A binder for this site on the DUF6292 domain-containing protein of Amycolatopsis faces a mixed chemical problem: it must cover aromatic and aliphatic side chains on β-strands while accommodating the charged groups around them, most of them acidic. The binder examined here is a 79-residue helical minibinder. All structures, and all judgments of whether a mutation strengthens, weakens or preserves binding, are computed rather than measured.

Target sequence: MFPNPGLDPQSRPARGLRRYIGLVEEELGLSGHGSFVQLDAPLSAYLAIDGHVPAFPDRDVALLWDERYGWSLAVEARCGEDLLVLAYLGGQVAPAPRVVAAFVRRALAGEAAGTPEPEVLPAPDLHDELGAYAPVAEKLLAAG

Starting binder: SKDEELVIRIITKLAEIYERLVNEPDLSELELVSIRFNLHMYYQYVEKIYEKYGDEFLEIVMEIILILISMTLEKLKQQ

Every mutation is in the binder. Each mutant is built on and compared with the parent sequence, meaning the best design up to that point.

Against the target, the Tyr45Ala form is predicted to perform far worse than the parent sequence. Tyr45, on helix 2, hydrogen-bonds to target Asp60 and Glu76 and rests against the latter. Alanine can neither reach nor bond to these carboxylates, which probably explains why the mutant cannot be reliably placed on the target.

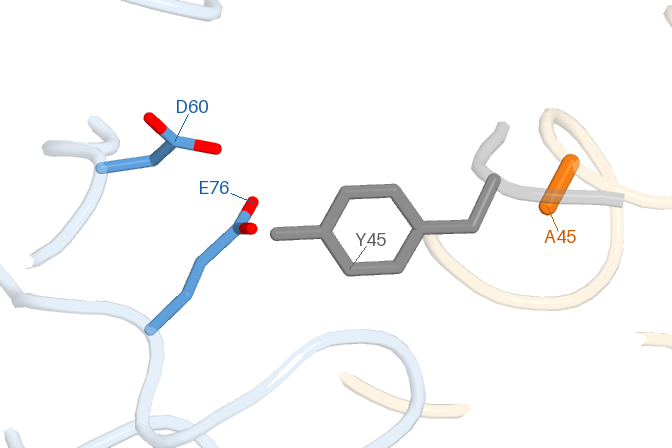
Tyr45Ala, with the old side chain in gray, the new one in orange, and target Asp60 and Glu76 in blue. Throughout, dashed lines are the polar contacts of just the one model drawn; some don't hold up in repeat predictions, and the text doesn't count them.

For Asn38Tyr+Leu76Tyr, we expect much weaker binding. Asn38, on helix 2, hydrogen-bonds to target Asp82 and the Leu83 backbone, while Leu76, on helix 3, lies against target Pro42. The larger rings may not fit, but the modelled complex is uncertain and neither mutation is isolated.

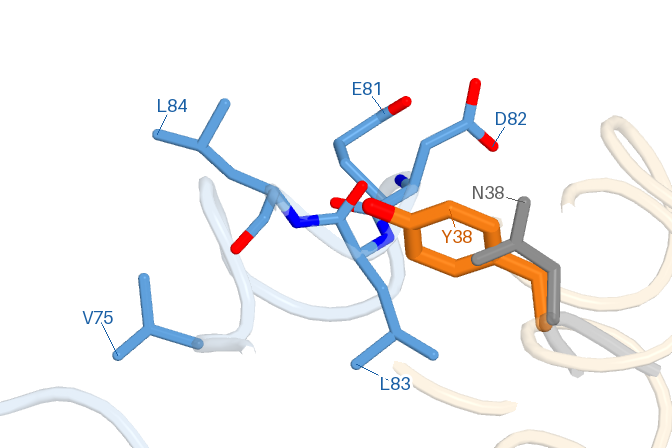
Asn38Tyr, overlaid on the parent pose, near target Glu81, Asp82 and Leu83.

Applied to this binder, Val33Asn is predicted to be neutral. The helix 2 valine only grazes target Asp66, whereas asparagine hydrogen-bonds to it. Binder Arg36 meanwhile loses its bond to the target Asp40 backbone, possibly cancelling the gain. Valine is retained.

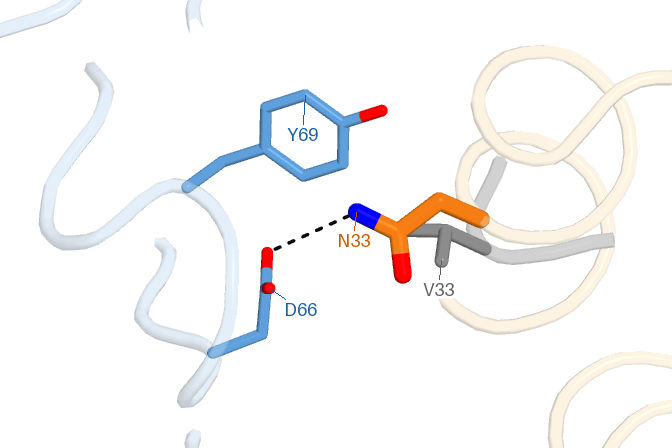
Val33Asn beside target Asp66 and Tyr69.

The Glu29Val+His40Leu form is computed to bind less well than the parent sequence. On helix 2, Glu29 forms a salt bridge with target Arg68 and a hydrogen bond with Tyr69, and His40 contacts target Phe36. Valine cannot make those polar bonds, though without a dependable model the loss cannot be divided between the mutations.

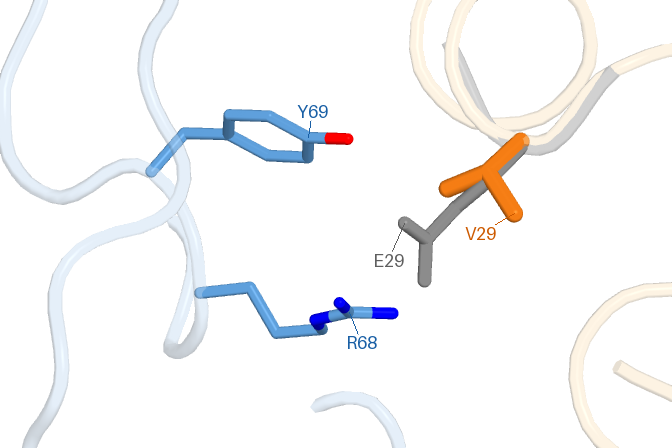
Glu29Val, overlaid on the parent pose, with target Arg68 and Tyr69.

For Arg36Ser, weaker binding is expected. From helix 2, Arg36 lies along target Gln38 and hydrogen-bonds to target Ser44 and the backbones of Asp40 and Pro42. Serine is presumably too short to span this network, and no clear binding geometry emerges.

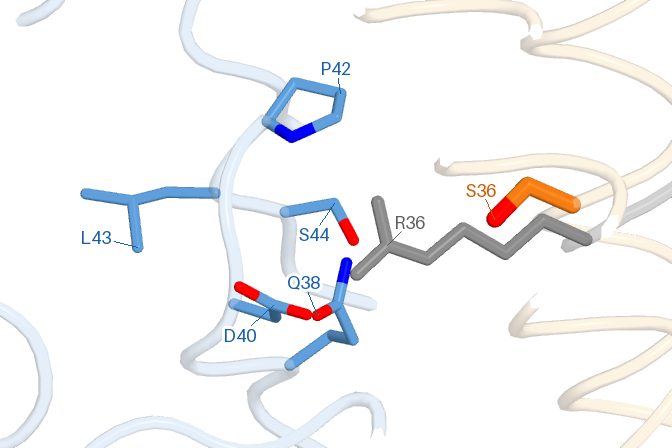
Arg36Ser among target Gln38, Asp40, Pro42 and Ser44.

Tyr42Val+Leu73Phe is predicted to be highly detrimental. Tyr42, on helix 2, touches target Gly80 and bonds to its backbone, and Leu73, on helix 3, meets target Asp40. The lost hydroxyl, the added bulk on helix 3, or both could be responsible; the mutant's placement is too uncertain to tell.

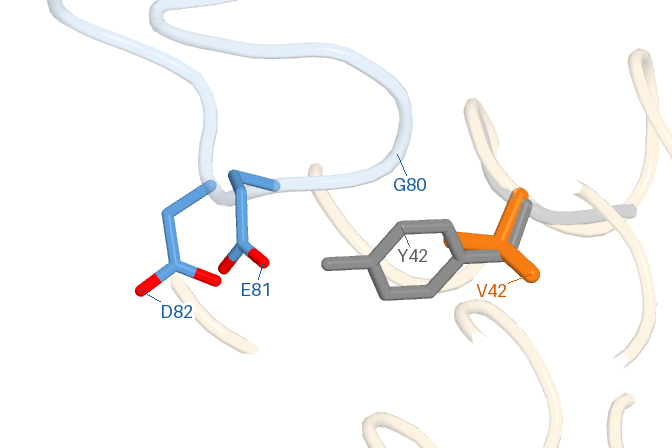
Tyr42Val, overlaid on the parent pose, near target Gly80, Glu81 and Asp82.

The Leu6Ile form is modelled to perform on a par with the parent sequence and is not kept. On helix 1, leucine just brushes target Cys79 and Gly80, while isoleucine sits against Cys79. Neighbouring packing increases, but binder Asn38 and Tyr42 lose hydrogen bonds to the same target loop, suggesting an even trade.

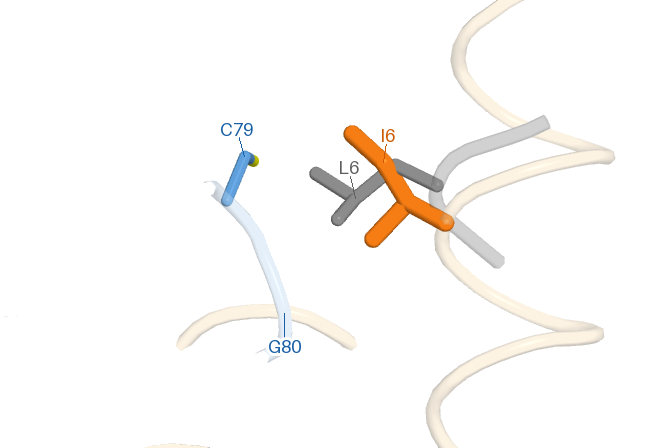
Leu6Ile beside target Cys79 and Gly80.

For Arg36Ser+His40Phe, we expect far weaker binding. The arginine network is again removed, and the histidine against target Phe36 becomes a larger, nonpolar ring. Because Arg36Ser alone costs less, phenylalanine probably adds to the damage, although no trustworthy structure shows how.

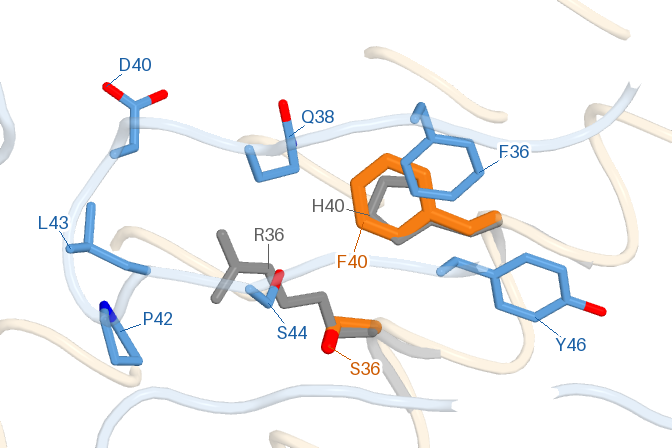
Arg36Ser+His40Phe, overlaid on the parent pose, with target Phe36, Gln38, Ser44 and Tyr46.

Lys77Arg is predicted to benefit binding, and this mutant becomes the parent sequence. Near the end of helix 3, lysine touches target Pro3, whereas arginine hydrogen-bonds to the target Ala41 backbone. Binder Arg36 also gains a salt bridge with target Asp66. These gains appear to outweigh the loss of contacts from binder Arg36 and Leu73 to target Asp40, and of the Asn38 bond to target Asp82.

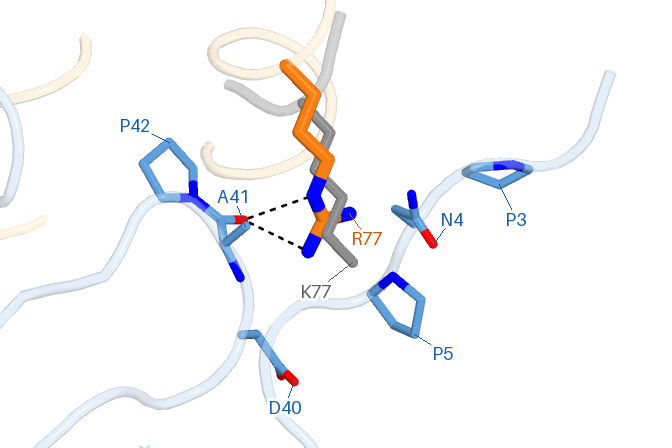
Lys77Arg near target Pro3, Ala41 and Pro42.

The Glu29Gly form is predicted to perform worse than this new parent. Glycine gives up the salt bridge to target Arg68 and scarcely reaches Tyr69. It may also loosen helix 2, and a new bond from the binder's Leu76 backbone to target Arg68 apparently does not compensate.

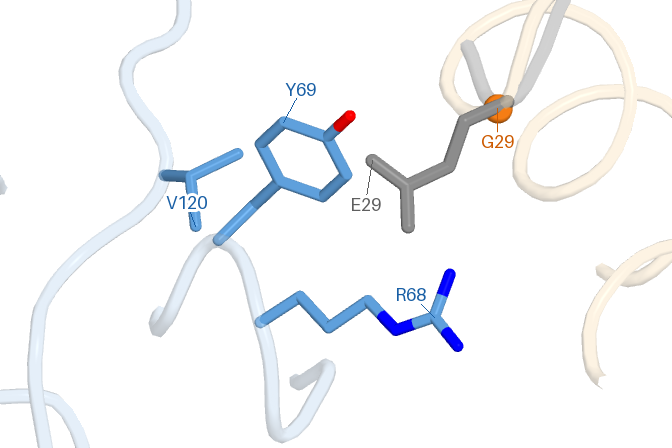
Glu29Gly with target Arg68 and Tyr69.

For Phe37Tyr, binding is expected to weaken. Phe37, on helix 2, nestles against target Ser44, Leu64 and Asp66. Tyrosine keeps only the Leu64 packing and adds a bond to the target Trp65 backbone, while target Asp82 exchanges binder Tyr42 for Asn38 as its hydrogen-bond partner. Accommodating the hydroxyl may cost more than its bond returns.

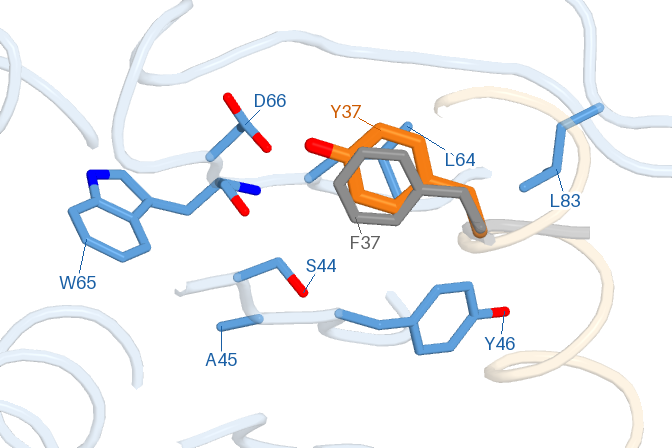
Phe37Tyr among target Ser44, Leu64, Trp65 and Asp66.

Lys13Glu+Arg77Lys is predicted to be severely detrimental. Lys13, on helix 1, pairs with target Glu81, and Arg77 bonds to the target Ala41 backbone; the mutant has no well-defined bound position. Since lysine at 77 merely restores the starting residue, the further damage points to Glu13, which the acidic target loop would likely repel.

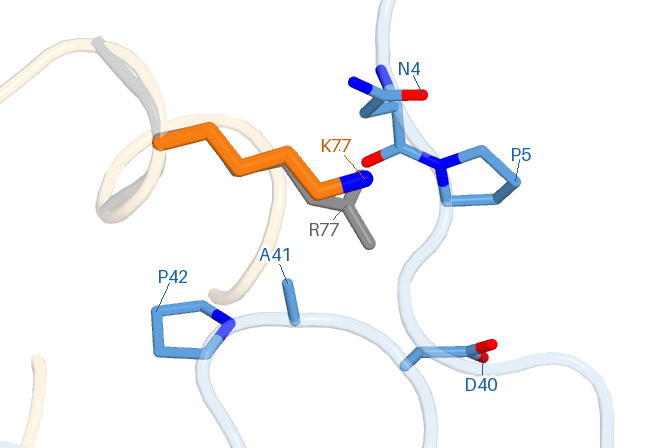
Arg77Lys, overlaid on the parent pose, near target Asp40, Ala41 and Pro42.

The His40Asp+Leu73Val form is computed to fare much worse. In the parent sequence, His40 lies against target Phe36 and Tyr46, and Leu73 against target Gln38. Burying a carboxylate among aromatic rings and shortening the leucine are both plausible penalties, but the complex is not modelled reliably.

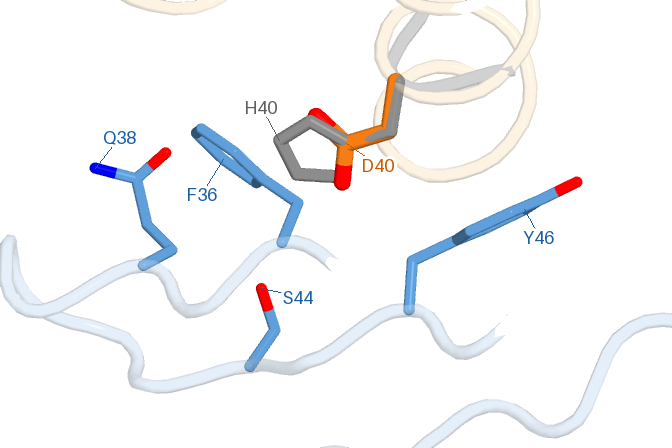
His40Asp, overlaid on the parent pose, with target Phe36, Gln38 and Tyr46.

For Lys13Arg+Tyr45Lys, we expect far stronger binding, and both mutations are carried forward. The salt bridge from position 13 moves from target Glu81 to Asp82. Where Tyr45 touches and hydrogen-bonds to target Glu76, lysine forms salt bridges with both Asp60 and Glu76. Better charge pairing is the likely reason, though the share of each mutation is unknown.

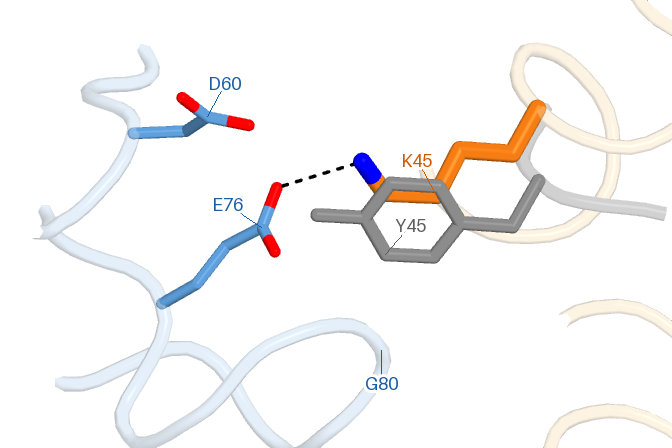
Tyr45Lys with target Asp60 and Glu76.

Applied to this parent, Asn38Ile+Leu76Tyr is predicted to harm binding greatly. Isoleucine still touches target Asp82 and Leu83 but loses asparagine's hydrogen bonds to them. Tyr76 extends the leucine's contact with target Pro42 to Ala41, and binder Glu29 loses hold of target Tyr69. Unsatisfied polar groups may explain the drop, but both Asn38 mutants also carry Leu76Tyr, which could equally be the cause.

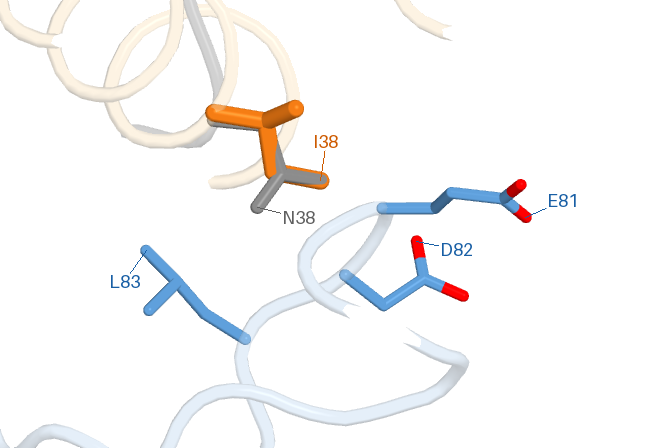
Asn38Ile beside target Glu81, Asp82 and Leu83.

The Phe37Asn+Gln44Val form is predicted to outperform the parent sequence and replaces it. Asn37 keeps the contact with target Leu64 but gives up those with Ser44, Trp65 and Asp66. Further along helix 2, Val44 retains glutamine's packing against target Gly34 and Tyr46 and adds Ser35, while binder His40 gains a hydrogen bond to target Gln38. The helix may sit more snugly, but neither mutation can be credited alone.

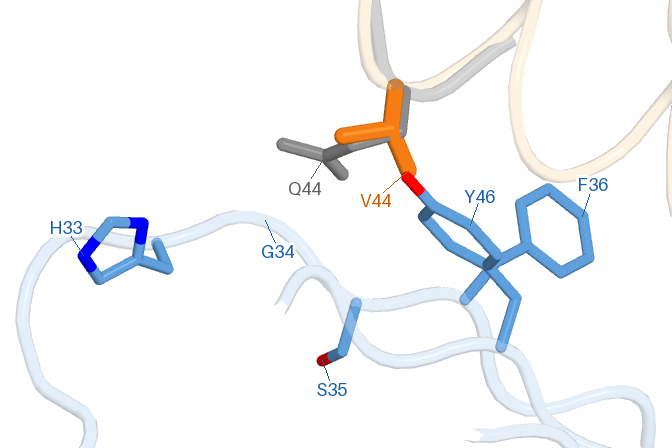
Gln44Val with target Gly34, Ser35 and Tyr46.

For Tyr43Val, expected binding is on a par with that of the parent sequence, which is retained. Either side chain reaches target Phe36 from helix 2, suggesting that the ring is dispensable, although binder Ile69 loses its own contact with Phe36.

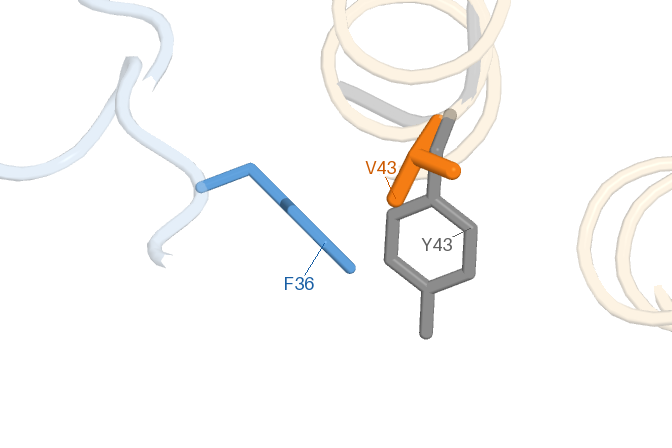
Tyr43Val beside target Phe36.

The best design overall is Lys13Arg+Phe37Asn+Gln44Val+Tyr45Lys+Lys77Arg. It has a confidently modelled interface and is predicted to bind far better than the starting binder.

Final binder: SKDEELVIRIITRLAEIYERLVNEPDLSELELVSIRNNLHMYYVKVEKIYEKYGDEFLEIVMEIILILISMTLEKLRQQ

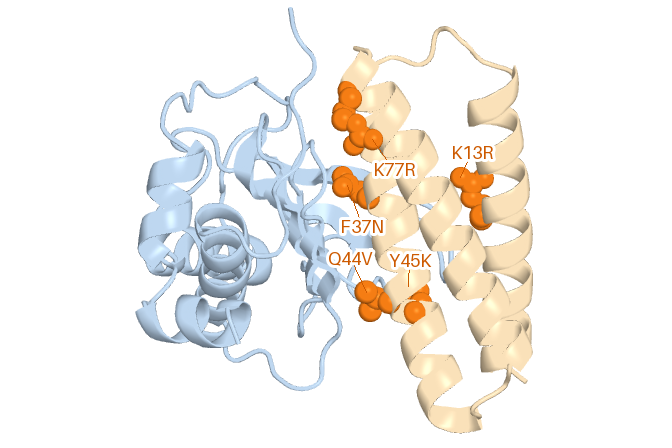
The final complex, with the target in pale blue, the binder in pale orange and side chains that differ from the start as orange spheres.

The predictions favor an interface carried by helix 2, with charges matched locally. Binder Lys45 faces target Asp60 and Glu76, Arg13 faces target Asp82, and Arg36 reaches target Asp66 and Ser44, while the acidic Glu29 pairs with target Arg68. Between these anchors, binder His40, Met41 and a compact Val44 cover the surface around target Phe36 and Tyr46, with asparagine accepted at 37 alongside Val44. Hydrogen-bonding side chains at binder positions 38, 42 and 77 engage the target's edges, whereas positions 6, 33 and 43 tolerate the substitutions tried.

The predictions disfavor an acid at binder position 13, very short side chains at 29, 36 or 45, and tyrosine at 37. On the evidence of paired mutations only, they also caution against replacing Asn38, His40, Tyr42, Leu73 or Leu76. An added hydrogen bond is not enough in itself to improve predicted binding, and should be weighed against the contacts it displaces.